# Side-chain changes in a nanobody directed at a clostridial multidrug transporter

The target was a multidrug transporter from Clostridia, possibly a single domain of it.

Target sequence: MSVADNVKEADWRLFRSRLPIWQEAYMERLNREYIALLSGTGSASEKFWELEKRMREDKRRGGVVMRMSRSDMELNLLSLLSDGVISIADLDGFSEELREKLAFVLWGRGDWDHGDS

Starting nanobody, numbered sequentially rather than by an antibody scheme: QVQLVESGGGSVQAGGSLRLSCAASGYIDDNNAVGWFRQAPGKEREGVAALPVFVGFTYYADSVKGRFTVSLDNAKNTVYLQMNSLKPEDTALYYCAAPAEWRPGGLSPSVYDYWGQGTQVTVSA

Here is the predicted structure of the unmutated complex.
Amino acid sequence: MSVADNVKEADWRLFRSRLPIWQEAYMERLNREYIALLSGTGSASEKFWELEKRMREDKRRGGVVMRMSRSDMELNLLSLLSDGVISIADLDGFSEELREKLAFVLWGRGDWDHGDS
Amino acid sequence: QVQLVESGGGSVQAGGSLRLSCAASGYIDDNNAVGWFRQAPGKEREGVAALPVFVGFTYYADSVKGRFTVSLDNAKNTVYLQMNSLKPEDTALYYCAAPAEWRPGGLSPSVYDYWGQGTQVTVSA
């Protein structure tokens, strides 16, 4: 059974409606970082080339560009979480099954953290 | 390869309506977006409306909000621009466009990779 067959329609619709909002917020944060970089110390040419390098790298992240596919929704959500585009709290409204699956995968990638309940 | 073909342009008196169509072969599914742009003689190309093919946001230029509506017919792989209450200022060559991959930035031409040849809309006073 493909991953697309396991994706609930309601989760897919919610993901598609939220992704543009998440990406705009993320790119606003990037823009603030770029402004800080350009306003900081250093020669004009050093800042110019550091900005170019940052934008080149940042354009590759799912918070900026994404190949949309139903079957990739969970991997895309994990990538957004890993890149800090969204947090677990941003998954409010998604199915509990999806939230638990993503939490389990993220937990499996790191050490136990029993700071939360 | 993506091909975009606009149709539905024509001449209309102010206050009238037109519906433009953008037929997109090999592209439209619920994972991408289509944008509508226009260029009047002597002016820069400007974003008019954009529809992520998936549900959610639709972007409209302030000058067309409330008058223009973008919609999708999944069965025909066609995106429409319904233009109501047309004004002479809406006279332009209208293009549809699509990105290779989804990116926010809706009305910015720089995020669109594929462009149609355009359809003329002329609104007489």

All structures were generated computationally, and the effects on binding were predicted from them rather than measured.

## The CDR3 base and the loops facing target Arg16

The first candidate changed binder proline 99 to glutamine and was predicted to improve binding greatly. Neither residue, near the start of CDR3, kept a steady contact with the target, so the contacts did not explain the gain. Because proline restricts the backbone, its removal may have let the loop settle more favourably. Gln99 became part of the parent sequence, the best design so far, on which the next change was made.

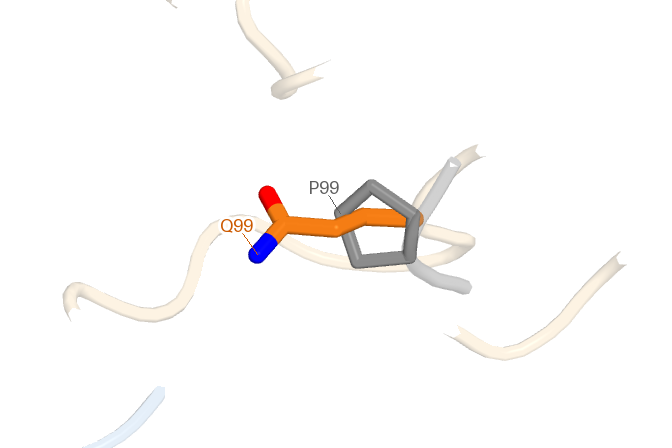
Binder proline 99 to glutamine, with the old side chain in gray and the new in orange; target residues, blue in the close-ups, were too distant to be drawn. Each close-up shows one of several predicted models, with close polar atoms joined by dashes; the description keeps to bonds found in a majority of the models.

Changing binder phenylalanine 54 to glutamate, in CDR2, was predicted to impair binding. The aromatic ring had rested against target Arg16 and Pro20, whereas the glutamate formed a salt bridge with Arg16 and gave up that packing. The ion pair apparently did not repay the loss of nonpolar contact, and Phe54 stayed.

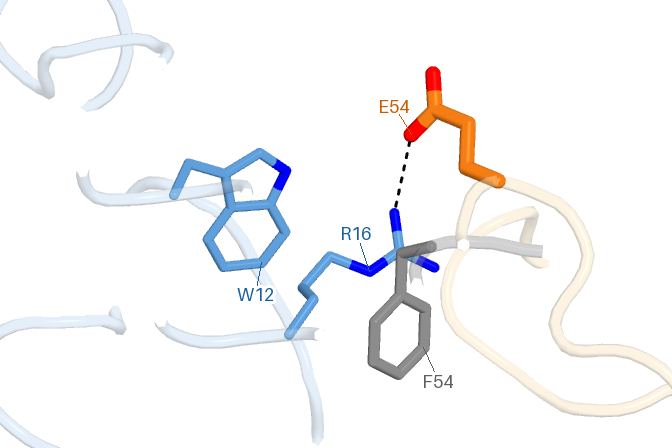
Binder phenylalanine 54 to glutamate beside target Trp12 and Arg16, with the old binder laid onto the new pose.

In CDR1, binder asparagine 31 to leucine was also predicted to impair binding. Asn31 had hydrogen-bonded to target Arg16 and lain against Trp12 and Met68, but leucine held no lasting contact. Its neighbours rearranged: binder Asn32 engaged target Met68, and binder Asp30 replaced Glu101 as the salt-bridge partner of target Arg67. Binder Phe54 also lost target Pro20. The small polar amide, which was retained, probably helped to position the loop.

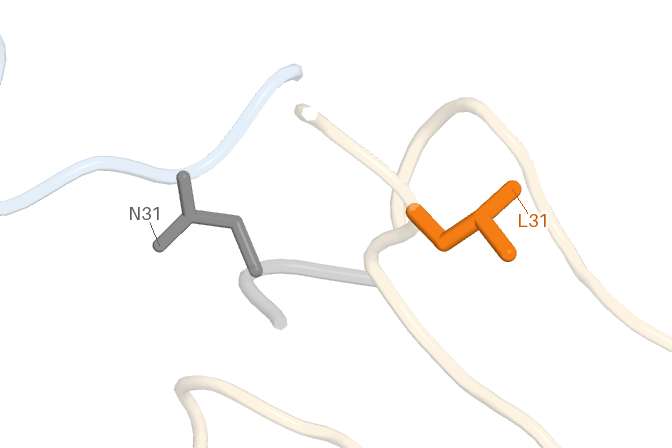
Binder asparagine 31 to leucine, with the old binder laid onto the new pose and no target residue near enough to draw.

## CDR3 between the target helix and loop

A large impairment of binding was predicted for binder tryptophan 102 to phenylalanine. Tryptophan had packed against target Leu19, Pro20 and Met68, hydrogen-bonded to Gln23, and joined its backbone to that of Met66 through another hydrogen bond. Phenylalanine kept the backbone bond and touched Pro20 and Gln23, but lost Leu19, Met68 and the bond to Gln23. Nearby, binder Glu101 lost its salt bridge to target Arg67, while binder Pro104 gained contact with target Glu24. Both the breadth and the ring NH of tryptophan seemed useful, and the change was discarded.

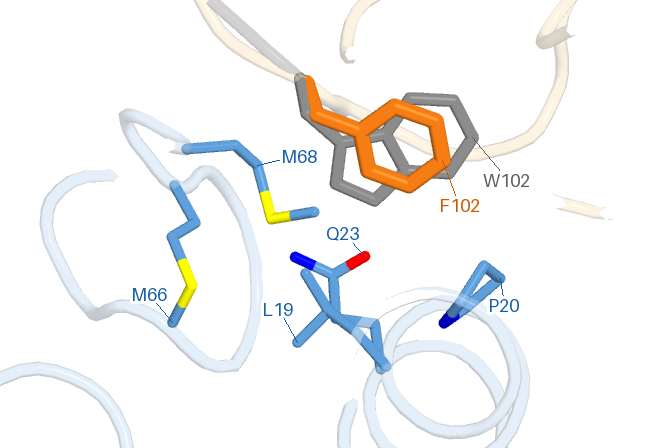
Binder tryptophan 102 to phenylalanine among target Leu19, Pro20, Gln23, Met66 and Met68.

The next candidate, binder proline 104 to tyrosine, was predicted to impair binding severely. Proline had sat against Gln23 on the target helix. The tyrosine variant could not be placed reliably, so its contacts were unknown, although a bulky ring may have been hard to fit so near the helix. The parent sequence kept Pro104.

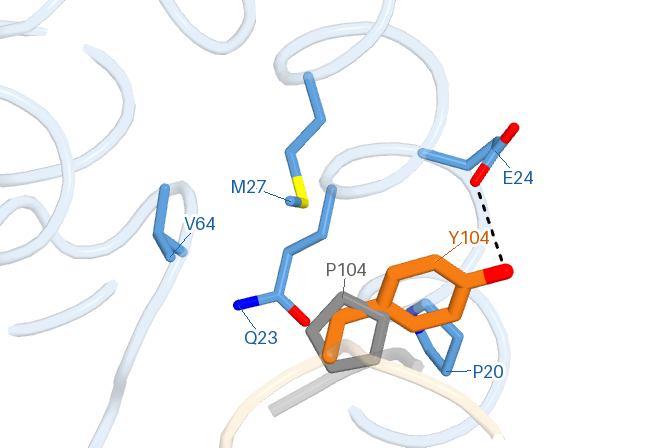
Binder proline 104 to tyrosine, with target Pro20, Gln23, Glu24, Met27 and Val64.

Binding was predicted to be impaired by changing binder glutamate 101 to glycine. Glutamate had leaned on target Val65 and formed a salt bridge with Arg67, whereas glycine only grazed the loop from Val65 to Arg67. A new contact between binder Pro104 and target Glu24 evidently did not compensate. The missing side chain, a more flexible backbone or both could have been responsible, and Glu101 remained.

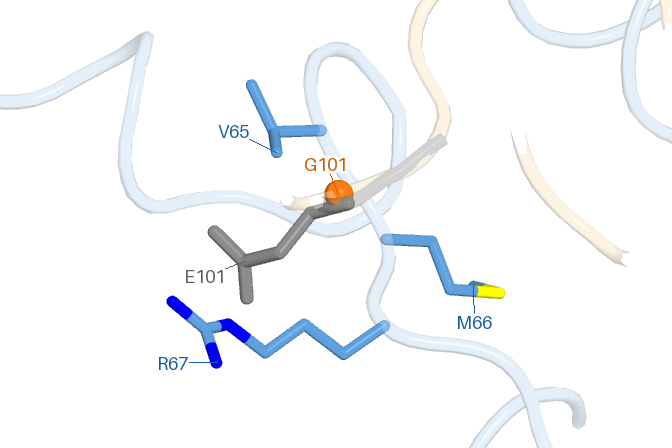
Binder glutamate 101 to glycine alongside target Val65, Met66 and Arg67.

## The CDR2 edge and accompanying loop positions

Binder valine 55 to leucine was predicted to improve binding. Valine had only brushed target Arg16 and Pro20, while leucine settled against Pro20. Its extra carbon plausibly supplied the reach needed to meet this nonpolar ring on the helix. Leu55 was carried forward alongside Gln99.

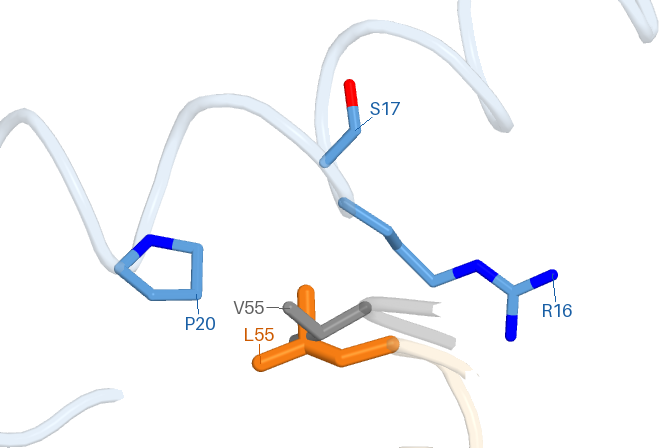
Binder valine 55 to leucine near target Arg16, Ser17 and Pro20.

One candidate combined binder aspartate 30 to valine, leucine 55 to histidine and arginine 103 to methionine, and was predicted to impair binding strongly. Val30 lacked the faint contact that aspartate had made with target Arg16. His55 packed against target Arg16 and Pro20 and hydrogen-bonded to the Arg16 backbone, and Met103 preserved the contact with target Val65. Binder Phe54, however, lost target Pro20. These contacts did not readily explain so large an effect, and no single change could be blamed. None was kept.

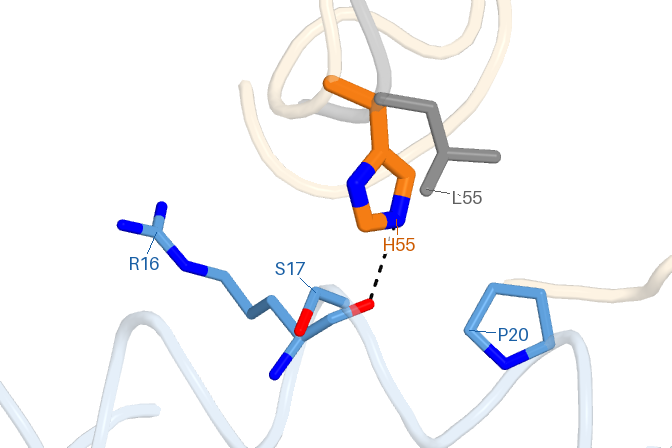
Binder leucine 55 to histidine, shown with target Arg16, Ser17 and Pro20.

Made alone, binder leucine 55 to aspartate was predicted to impair binding. Aspartate lay against target Ser17 instead of Pro20 and formed no salt bridge with the nearby Arg16. Taken with the valine comparison, this suggested that the position preferred a nonpolar side chain of sufficient length. Leu55 remained in the parent sequence.

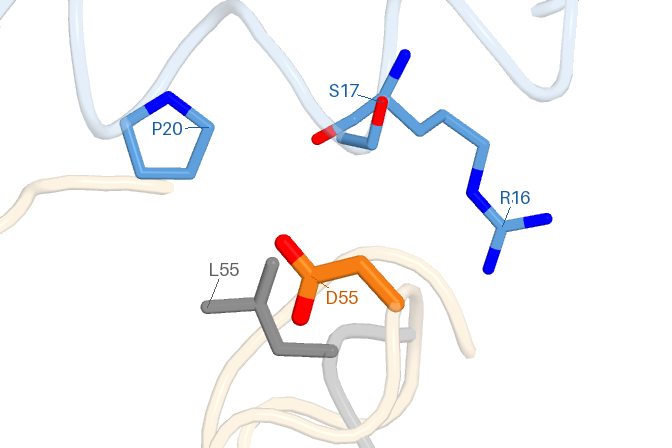
Binder leucine 55 to aspartate next to target Arg16, Ser17 and Pro20.

Together, binder asparagine 31 to tyrosine, phenylalanine 54 to leucine and arginine 103 to alanine were predicted to impair binding greatly. Tyr31 touched target Trp12 and Met68 but lacked the asparagine's hydrogen bond to Arg16. Leu54 reached only target Arg16, where phenylalanine had also covered Pro20 and Met68. Ala103 scarcely met target Val64 and Val65, whereas arginine had packed against Val65. Each site thus gave something up, but their shares could not be separated, and the set was dropped.

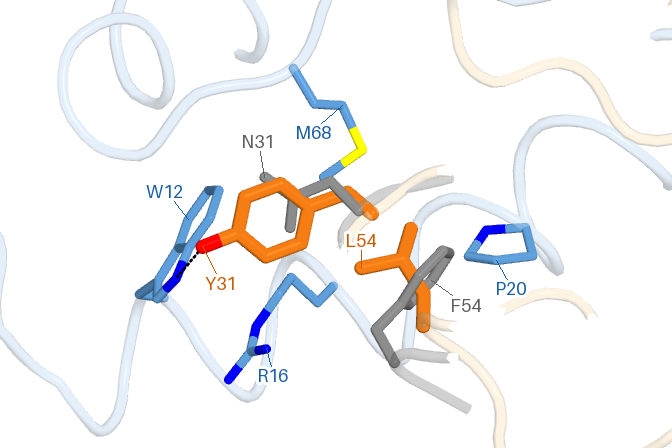
Binder asparagine 31 to tyrosine and phenylalanine 54 to leucine, with target Trp12, Arg16, Pro20 and Met68.

## The helix surface around target Gln23 and Met27

For binder proline 104 to lysine, the prediction was a severe impairment of binding. In the parent sequence, proline now rested on target Gln23 and Met27. No dependable arrangement of the complex emerged with lysine, and the change was rejected. As with tyrosine, the side chain may have been too large for the site, even with target Glu24 nearby as a potential partner for its charge.

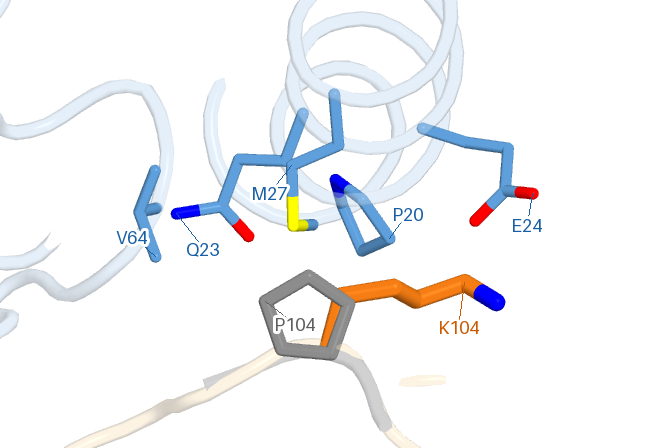
Binder proline 104 to lysine, with target Pro20, Gln23, Glu24, Met27 and Val64.

Binder proline 104 to valine was predicted to leave binding essentially unchanged. Valine kept the contact with target Gln23 and exchanged Met27 for Pro20 and Glu24. The position therefore appeared to need a compact, nonpolar side chain more than the proline ring itself. With no clear gain, the parent sequence retained proline.

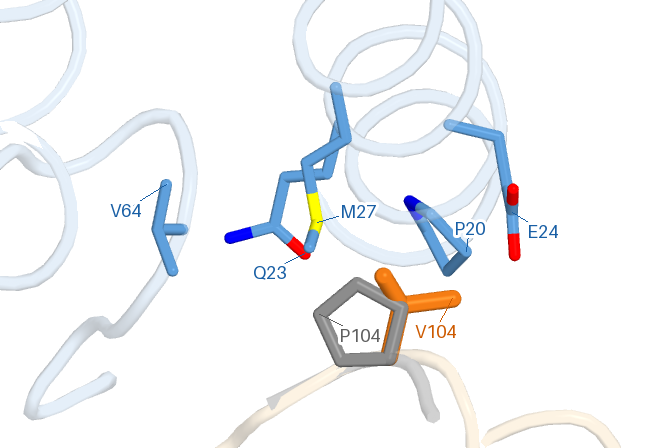
Binder proline 104 to valine, with target Pro20, Gln23, Glu24, Met27 and Val64.

## The rim and centre of the interface

The combination of binder proline 52 to aspartate, phenylalanine 57 to leucine and proline 109 to arginine was predicted to improve binding. None of the original residues had held a steady target contact in the parent sequence. Afterwards, Asp52 in CDR2 just reached target Arg16, while Leu57 in CDR2 and Arg109 in CDR3 still held none.

The clearer differences lay elsewhere. The backbones of binder Asp30 and Asn31 now hydrogen-bonded to target Arg16, replacing the bond from the Asn31 side chain, and binder Phe54 traded target Pro20 and Met68 for Trp12. The loops may have reseated around Arg16, perhaps helped by the added negative charge, but no change could be credited individually. All three entered the parent sequence.

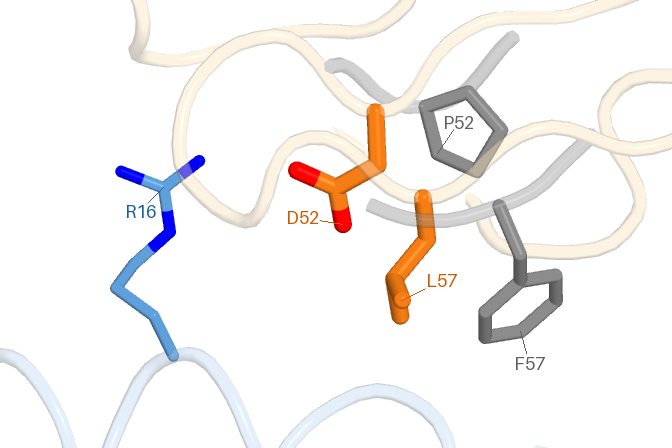
Binder proline 52 to aspartate and phenylalanine 57 to leucine, shown with target Arg16.

Changing binder tryptophan 102 to leucine was predicted to impair binding sharply. Leucine still touched target Leu19, Pro20 and Met68 and kept the backbone bond to Met66, but lost the hydrogen bond to Gln23. Elsewhere, binder Asp30 lost its bond to target Arg16, binder Asn31 exchanged its bond to target Met68 for further contact with Arg16, and binder Phe54 left target Trp12. Binder Glu101 gained contact with target Arg67. Both replacements at position 102 were smaller and lacked a side-chain donor, suggesting that hydrophobicity alone was insufficient. Trp102 stayed.

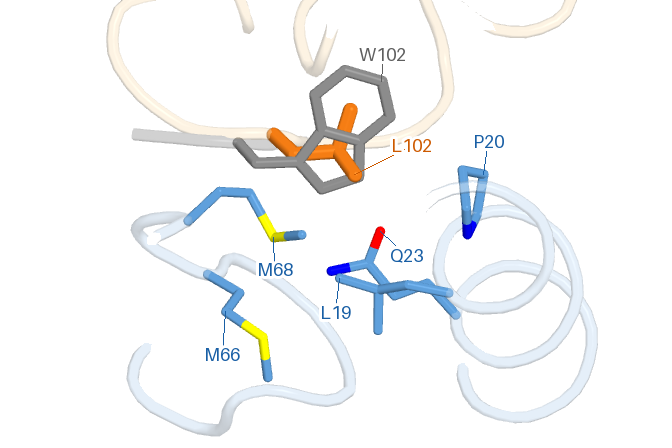
Binder tryptophan 102 to leucine among target Leu19, Pro20, Gln23, Met66 and Met68.

A candidate carrying binder asparagine 31 to phenylalanine, leucine 55 to tyrosine and arginine 103 to valine was predicted to impair binding greatly. In the parent sequence, Asn31 had bridged target Arg16 and Met68, Leu55 had lain against target Arg16 and Ser17, and Arg103 had covered target Val65. The variant's placement was too uncertain for new contacts to be assigned. Crowding by the added rings was possible, but the cause remained unresolved, and the changes were set aside.

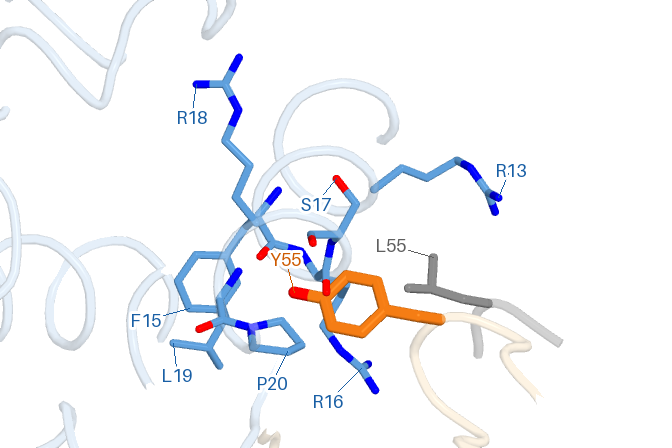
Binder leucine 55 to tyrosine, with the variant laid onto the earlier design's pose beside target Arg13 and Phe15 through Pro20.

Binder serine 110 to glycine had no appreciable predicted effect on binding. Neither residue made a persistent contact with the target, consistent with this part of CDR3 lying outside the interface. Ser110 was retained.

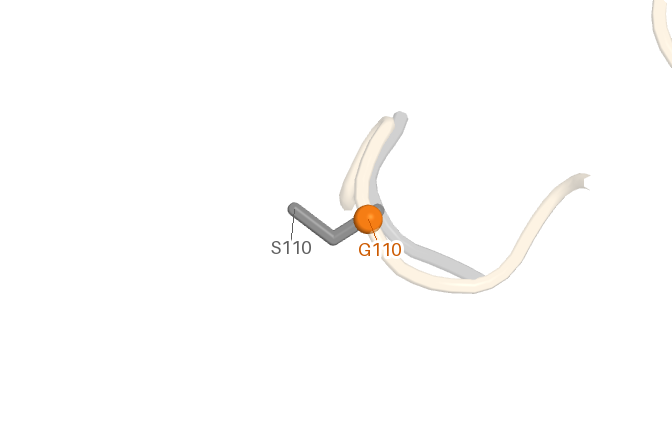
Binder serine 110 to glycine, with no target residue near enough to draw.

## The interface as a whole

The best design carried proline 52 to aspartate, valine 55 to leucine, phenylalanine 57 to leucine, proline 99 to glutamine and proline 109 to arginine. It was predicted to bind far better than the starting nanobody, and its interface was modelled with confidence.

Final sequence: QVQLVESGGGSVQAGGSLRLSCAASGYIDDNNAVGWFRQAPGKEREGVAALDVFLGLTYYADSVKGRFTVSLDNAKNTVYLQMNSLKPEDTALYYCAAQAEWRPGGLSRSVYDYWGQGTQVTVSA

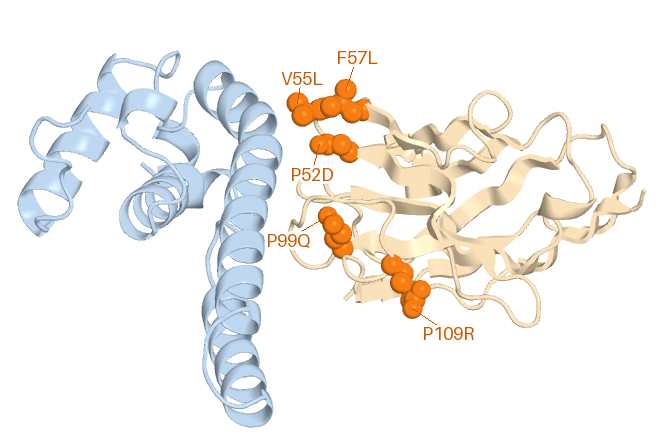
The whole final complex, with the target in pale blue, the binder in pale orange and the side chains that differ from the start as orange spheres.

The predictions favoured a CDR3 spanning the target's helix and its Val65 to Met68 loop. This called for tryptophan at binder position 102, combining broad nonpolar packing with a hydrogen bond to target Gln23, and a compact proline or valine at 104. Binder Glu101 and Arg103 lay against target Val65, although Arg103 was never changed alone. Glutamine was strongly preferred to proline at binder position 99, apparently through an indirect effect.

Around target Arg16, the predictions favoured a small polar asparagine at binder position 31, an aromatic phenylalanine at 54 and a nonpolar leucine at 55. Binder Asp52, Leu57 and Arg109 were supported only as a group. The binder changes to avoid, on this computed evidence, were smaller hydrophobic residues at 102, long or bulky ones at 104, glycine at 101, leucine at 31, and acidic residues in place of the nonpolar packing at 54 and 55.